Q: What is the starting design, and how does it sit on its target?

The target is small ribosomal subunit protein bS6, from the Terrabacteria group: MRQYELMCILNPDLEESRIDEIVNRFQEIVRNNGGEVQGVDKWGKKRLAYPIKRFHDGYYVVMNFTGNNELLKELDRIAKITEENLRHIIVRRD

The starting binder is a nanobody, numbered sequentially along its chain: QVQLQESGGGLVQAGGSLRLSCVASGRISSAYIMVWFRQAPGKERKFVAAIHEEQLFYAESVKGRFTISRDNAKNTVHLQMNSLKPEDTAVYYCHSGKIGDDEYYWGKGTQVTVSS

In silico complex, binder last:
């Protein structure tokens, strides 16, 4: 198990309830695949350094978790098919 | 195996600029995440910027001042640092890996010192 950080930029126009649903799904993927969520930090709406799909702002969420390569593959797969997720990366912290 | 080597660090006055480079040994495709971290003395290593499949990410503290870019033909990632502040003083590390691989790579780091 290694320590990871998911950083994602969500559609800035989402209602808070939809943001919570998306974030909860990512957390469930971590837990259901043998990982542990260490924290979630909603940075909120921020100006993008460059436009994404014509959005000039994005809603930033950061999740710290433990996991393995199989968990990362599944989390990455789900993040890619989540329409409201404009961009994401998963970075190893340790 | 991939080896990463940073360069371009140094001493600069506040308000100045530096351009860091990270050269990888071996071909690195766009599927590899390329990340800059920095670590001030006695502090935890902090995320600075990343590039992955043309997606760019920046820490809030550097947004608008730093620019990450990749030159795949030269296996090189750059960090252009403008409007430098004393708070930017740190060892800057290049970091790379690919989702699904067990191996993640770190460079040795390059020192950046910003004097007031």
């Amino acid at each position: 198990m290694r320590q990871y950080e998911l950083m994602c930029i969500l559609n800035p126009d989402l209602e808070e309830s939809r943001i919570d649903e998306i974030v909860n799904r990512f957390q469930e993927i971590v837990r259901n695949n043998g990982g542990e969520v260490q924290g979630v930090d909603k940075w909120g709406k921020k100006r993008l350094a460059y436009p994404i799909k014509r959005f000039h702002d994005g809603y930033y969420v950061v999740m710290n978790f433990t996991g393995n390569n199989e968990l990362l593959k599944e989390l990455d797969r789900i993040a890619k098919i989540t329409e409201e997720n404009l961009r994401h990366i998963i970075v190893r912290r340790d | 195996q991939v080896q990463l080597q940073e360069s371009g660090g140094g001493l600069v006055q506040a308000g100045g600029s530096l351009r860091l480079s990270c050269v990888a040994s071996g071909r690195i495709s766009s599927a590899y995440i390329m990340v800059w971290f920095r670590q001030a003395p006695g502090k935890e290593r902090k995320f600075v910027a990343a590039i992955h499949e043309e997606q760019l990410f920046y820490a809030e503290s550097v947004k608008g001042r730093f620019t990450i870019s990749r030159d795949n033909a030269k296996n090189t990632v750059h960090l252009q640092m403008n409007s430098l502040k004393p708070e930017d003083t740190a060892v800057y590390y290049c970091h790379s890996g690919k989702i699904g691989d067990d191996e993640y790579y770190w460079g040795k780091g390059t020192q950046v010192t910003v004097s007031s």

A: Structures and outcomes here are all computed, not measured, with each effect based on how a predicted interface is rated. The binder lies across the target's strands. Its CDR2 residue Phe57 rests on target Met7, Ile9 and Arg87 through Ile89, with CDR1 and framework residues alongside. CDR3 reaches target Arg92 and the helix bearing Asn69, Leu72 and Lys73.

Q: Binder Tyr104, in CDR3, lies against target Arg92. Is Y104E harmful or helpful?

A: Very harmful, the prediction suggests, and the starting design remains the baseline. The variant has no reliable placement on the target. Glutamate could in principle pair with arginine, but a broad ring probably supports that side chain better here.

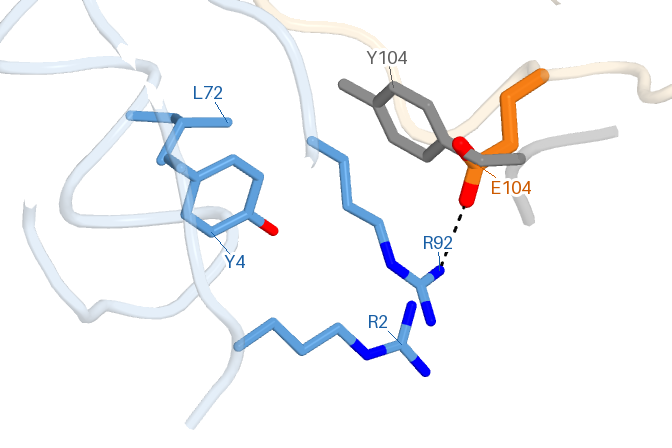
Y104E near target Arg2, Tyr4, Leu72 and Arg92, with the old side chain gray, the new one orange and target residues blue. Each close-up shows one of several predicted models, with close polar atoms joined by dashes; some don't hold up in repeat predictions, and the text doesn't count them.

Q: Y104F keeps the ring that meets target Arg92 but removes its hydroxyl. Any binding penalty?

A: Yes, a predicted penalty, so the baseline stands. Again the binding arrangement is uncertain. The hydroxyl may matter, though the starting contacts do not show why.

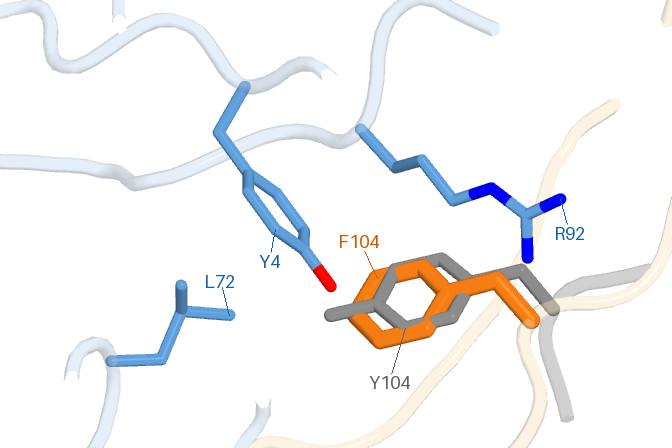
Y104F with target Tyr4, Leu72 and Arg92.

Q: Next is F57W+G100E+D101E. Binder Phe57 covers the patch around target Met7 and Ile89, Gly100 grazes target Asn69 and Lys73, and Asp101's backbone hydrogen-bonds to Asn69. Is this variant predicted to be the better binder?

A: Yes, predicted better, and it becomes the baseline. Trp57 keeps the old contacts and also reaches target Cys8. Binder Glu100 sits near the like-charged target Asp76, while Glu101 has no lasting partner. Binder Glu44 gains a salt bridge to target Arg93, and Asp102 now pairs with target Arg2, although binder Leu56 and Tyr58 leave target Tyr50 and Ala49. The larger ring plausibly covers the patch more fully, but no edit can be credited alone.

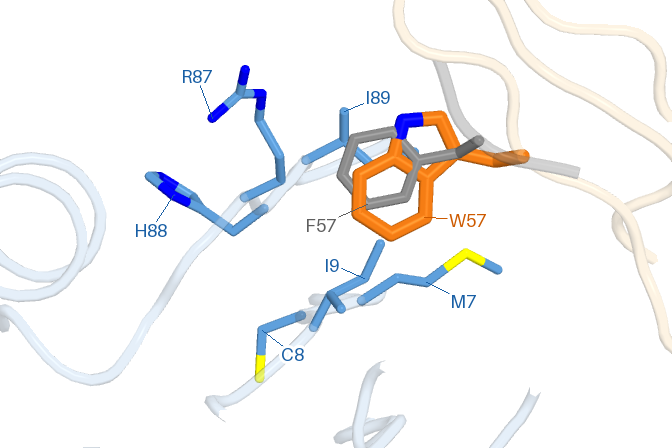
F57W with target Met7, Cys8, Ile9, Arg87, His88 and Ile89.

Q: In the binder, Ala50 skims target Ile89, Gln55 leans on target Arg87, and Asp102 pairs with target Arg2 while touching Asn69. Claim: A50V+Q55I+D102R and the baseline bind about equally. True or false?

A: False; the variant is predicted to bind far worse and is dropped. Val50 meets target Met7 and Ile89, and Ile55 adds target Ile9, but binder Trp57 loses target Arg87 and His88. Arg102 gives up the salt bridge and brings positive charge near target Lys73. Either the shifted tryptophan or the charge reversal could be responsible.

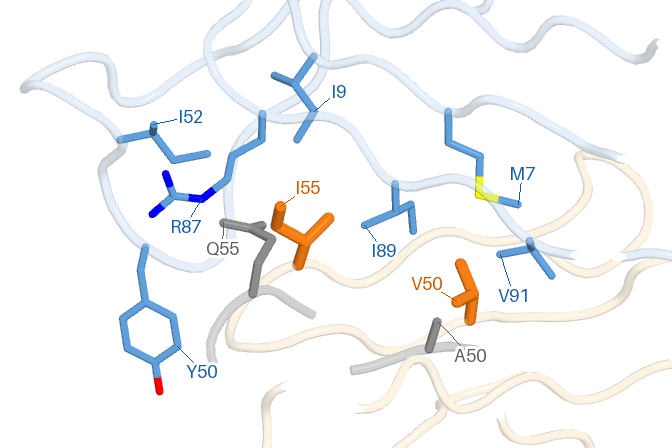
Q55I and A50V with target Met7, Ile9, Tyr50, Ile52, Arg87, Ile89 and Val91.

Q: Binder Val35 touches target Val91, Trp57 spans the Met7 patch, and Asp102 bridges to target Arg2. Hypothetically, would V35A+W57Y+D102F make binding worse or better?

A: Worse, by prediction, so the baseline holds. Ala35 has no consistent contact, Tyr57 keeps only target Met7, Ile9 and Ile89, and Phe102 touches target Asn69 without a salt bridge. Each edit surrenders something, and their shares cannot be separated.

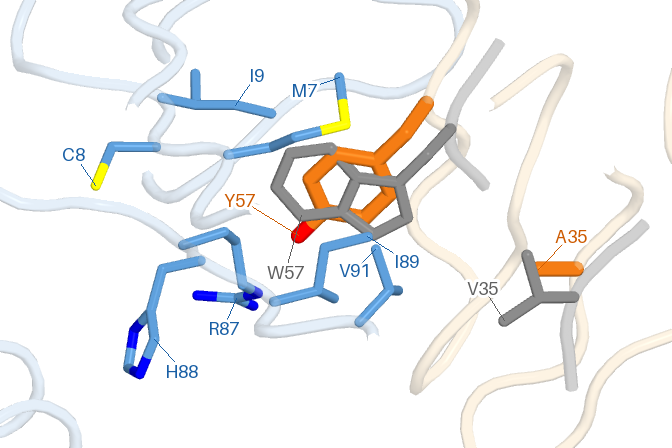
W57Y and V35A with target Met7, Cys8, Ile9, Arg87, His88, Ile89 and Val91.

Q: Binder Tyr104 still rests on target Arg92. What happens to affinity when Y104F is introduced into the current baseline?

A: Predicted affinity falls, and tyrosine stays. Phe104 keeps target Arg92 and even adds Leu72, so the contacts do not explain the loss. With the same result in both backgrounds, the hydroxyl seems useful, perhaps because it suits these partly polar surroundings.

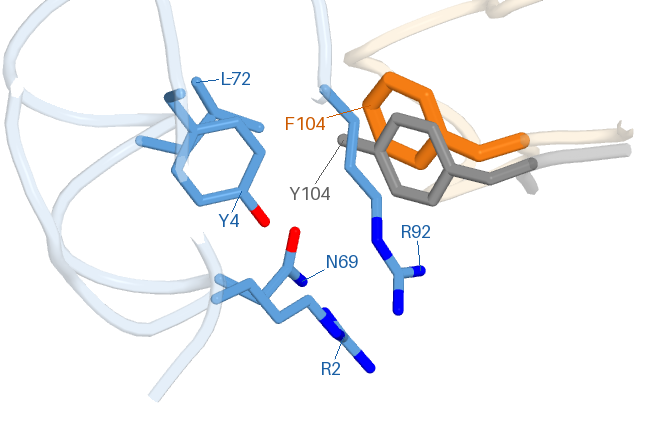
Y104F with target Arg2, Tyr4, Asn69, Leu72 and Arg92.

Q: Binder Glu54, in CDR2, has no regular partner on the target. Is E54Q harmful or helpful?

A: Neither, apparently; the predictions are about level, and Glu54 is kept. Gln54 finds no partner either, so the charge probably matters little this far from the target.

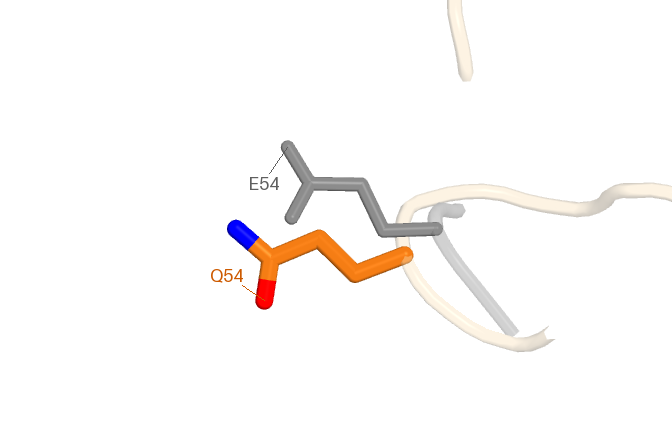
E54Q, with no target residue close enough to be drawn.

Q: Binder Ile33 brushes target Ile89 through Val91, His52 rests on target Ile89, and Asp102 pairs with target Arg2. Any binding penalty from I33V+H52R+D102E?

A: Yes, a large predicted penalty, and the edits are discarded. Val33 and Arg52 both contact target Ile89, but Arg52 approaches the positive target Lys80. Glu102 hydrogen-bonds to target Asn69 and trades Arg2 for Lys73, landing near the negative target Glu70. Repulsion and the changed pairing are plausible causes, though neither is isolated.

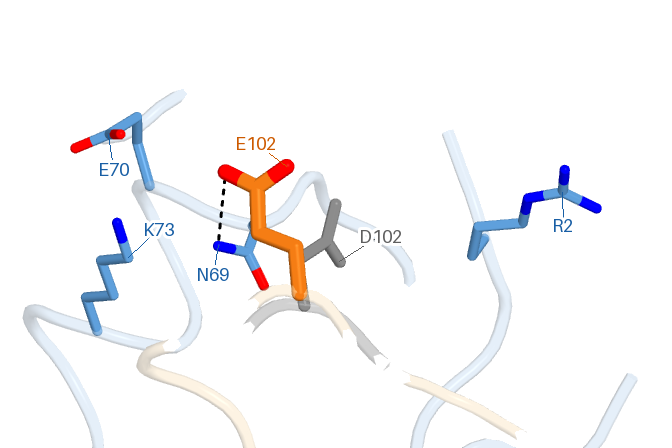
D102E with target Arg2, Asn69, Glu70 and Lys73.

Q: Binder Ile99, in CDR3, sits against target Leu72, Asp76 and Ile90. Is the I99H variant predicted to be the better binder?

A: Yes, predicted far better, and it is the new baseline. His99 keeps target Leu72 and hydrogen-bonds to the backbone of target Ile90, while its own backbone bonds to target Asn69. Binder Glu100 is no longer close to target Asp76, and binder Glu60 gains target Trp43. Histidine probably suits this junction of helix and strand because it can both cover a hydrophobic side chain and satisfy a backbone polar group.

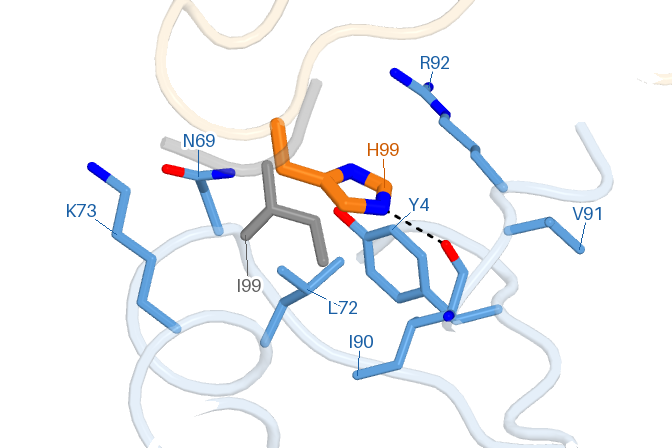
I99H with target Tyr4, Asn69, Leu72, Lys73, Ile90, Val91 and Arg92.

Q: H99F replaces that histidine, which contacts target Asn69, Leu72 and Ile90, with another ring. Claim: the variant and the baseline bind about equally. True or false?

A: False; the variant is expected to bind far worse, so His99 stays. Phe99 retains the backbone bond to target Asn69 and lies against Leu72, Lys73 and Asp76, but cannot hydrogen-bond to Ile90. Isoleucine also lacks that ability, which points to the side-chain hydrogen bond as histidine's advantage.

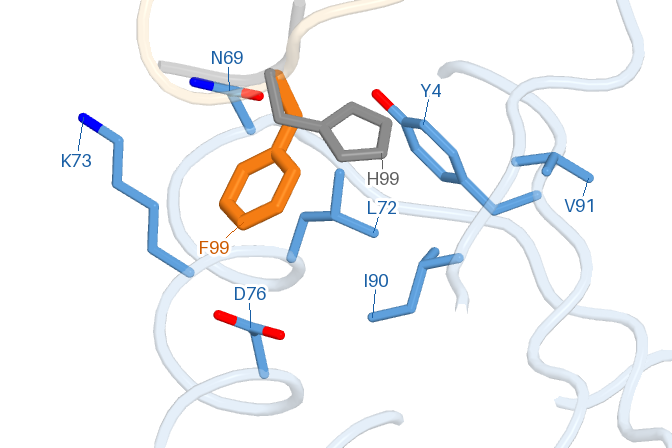
H99F with target Tyr4, Asn69, Leu72, Lys73, Asp76, Ile90 and Val91.

Q: Binder Asp102 still bridges to target Arg2 and touches Asn69. Hypothetically, would D102H make binding worse or better?

A: Much worse in the prediction, leaving the baseline unchanged. His102 keeps target Asn69 but loses Arg2, and binder Lys63 loses its bond to the backbone of target Arg47. This edit stands alone, so it is firmer evidence that the aspartate helps anchor CDR3.

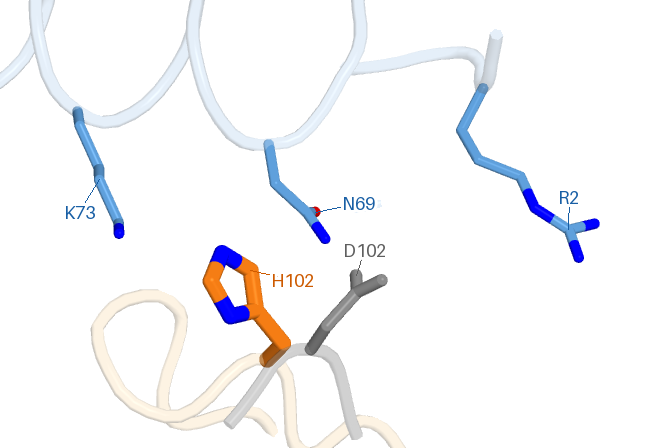
D102H with target Arg2, Asn69 and Lys73.

Q: Binder Ile33, in CDR1, now rests on target Ile89. What happens to affinity with I33W?

A: Computed affinity falls sharply, and Ile33 is retained. Trp33 contacts target Val91 and Arg92 instead of Ile89, and binder Glu60 loses target Trp43. The bulky ring probably cannot fit isoleucine's space and disturbs how the binder sits.

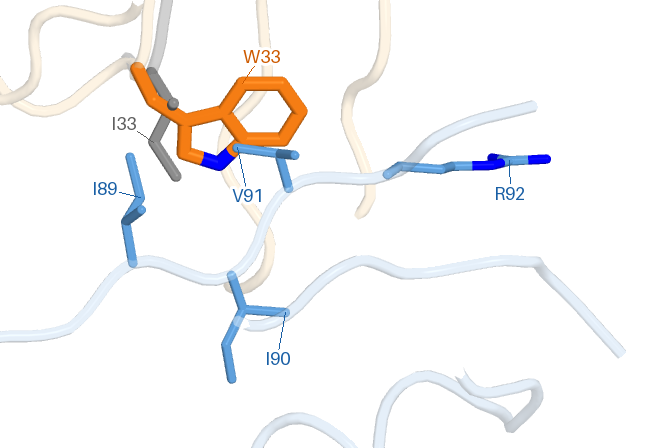
I33W with target Ile89, Ile90, Val91 and Arg92.

Q: Binder Ala50, in CDR2, makes only glancing contact with target Ile89. Is A50L harmful or helpful?

A: Strongly harmful, according to the prediction, so alanine stays. Leu50 reaches target Met7, but binder Trp57 loses target Arg87 and His88, just as in the variant containing Val50. A larger residue here seems to crowd the tryptophan out of position.

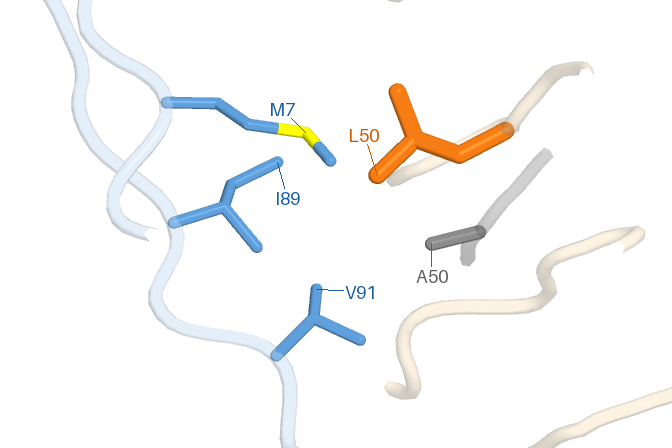
A50L with target Met7, Ile89 and Val91.

Q: Binder Trp57 covers target Met7, Ile9 and Arg87 through Ile89, Glu100 grazes target Lys73, and Asp102 pairs with target Arg2. Any binding penalty from W57V+E100W+D102E?

A: Yes, a heavy predicted penalty, and the baseline stands. No dependable complex emerges, so the new contacts are unknown. Shrinking the large ring while lengthening the acid may weaken two anchors at once, and Trp100's part is unclear.

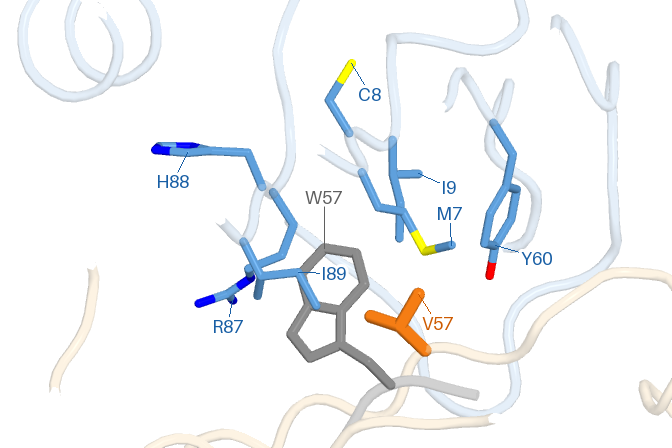
W57V with target Met7, Cys8, Ile9, Tyr60, Arg87, His88 and Ile89.

Q: W57F+D102T+Y104D changes the binder residues facing the target's Met7 patch, Arg2 and Arg92, respectively. Is this variant predicted to be the better binder?

A: No, predicted far worse, and it is set aside. Its placement is too uncertain to read contacts from. The starting design accommodates Phe57, so losing the charge at 102 and the ring at 104 may matter more, but the edits are not tested separately.

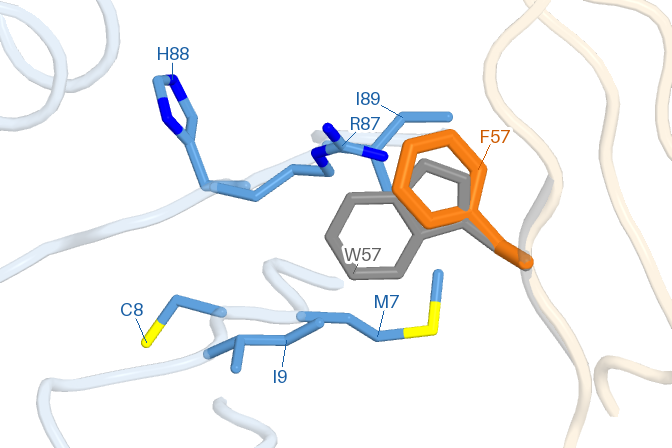
W57F with target Met7, Cys8, Ile9, Arg87, His88 and Ile89, the variant laid onto the earlier design's pose.

Q: D102V puts a small hydrophobic residue where the binder's aspartate meets target Arg2 and Asn69. Claim: the variant and the baseline bind about equally. True or false?

A: False; the variant is modelled as binding worse, and Asp102 remains. Val102 nestles against target Asn69, Leu72 and Lys73. That packing may explain why it costs less than histidine, but it apparently cannot replace the salt bridge.

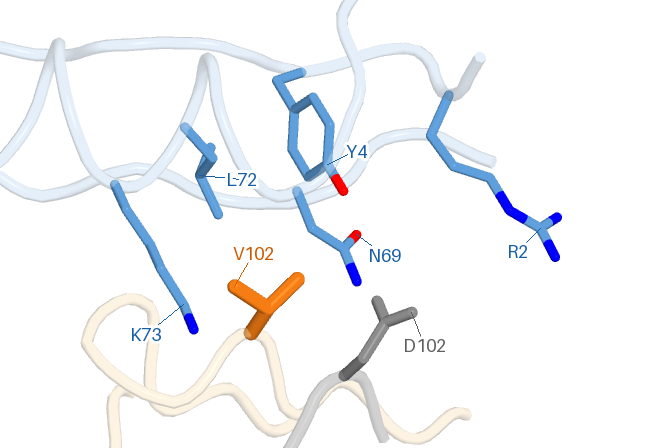
D102V with target Arg2, Tyr4, Asn69, Leu72 and Lys73.

Q: Which design comes out best overall?

A: The one carrying F57W+G100E+D101E+I99H, which has a confidently modelled interface and is predicted to bind far better than the start.

Its sequence is: QVQLQESGGGLVQAGGSLRLSCVASGRISSAYIMVWFRQAPGKERKFVAAIHEEQLWYAESVKGRFTISRDNAKNTVHLQMNSLKPEDTAVYYCHSGKHEEDEYYWGKGTQVTVSS

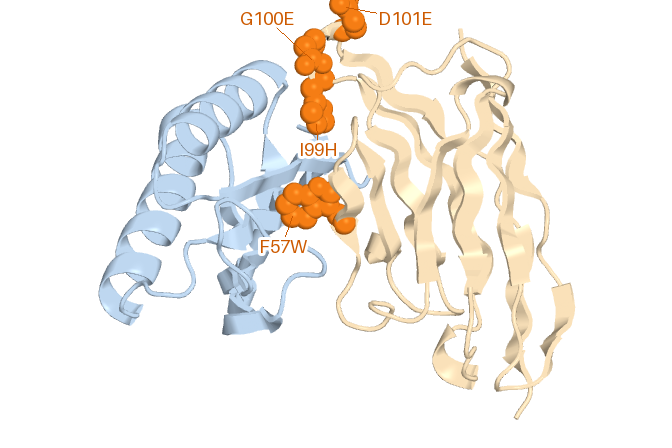
The whole final complex, with the target pale blue, the binder pale orange and side chains that differ from the start as orange spheres.

Q: What does this target want from a binder?

A: The predictions favor histidine at binder position 99, covering target Leu72 and hydrogen-bonding to the backbone of Ile90. They favor aspartate at 102 to pair with target Arg2, and tyrosine at 104 against target Arg92. A large aromatic at 57 appears to suit the patch around target Met7, Ile9 and Ile89, though tryptophan's benefit is seen only alongside other edits. Binder Val35, Phe37, Glu44, Phe47, His95 and Trp106 extend the contact over target Met7 and Val91 through Asp94.

The predictions disfavor added bulk at binder positions 33 and 50, purely hydrophobic residues at 99, and the replacements tried at 102 and 104. Placing positive charge near target Lys73 or Lys80 also looks risky, though that evidence comes from combined edits. Extra packing is not expected to help when it displaces Trp57 or costs a well-placed hydrogen bond or salt bridge.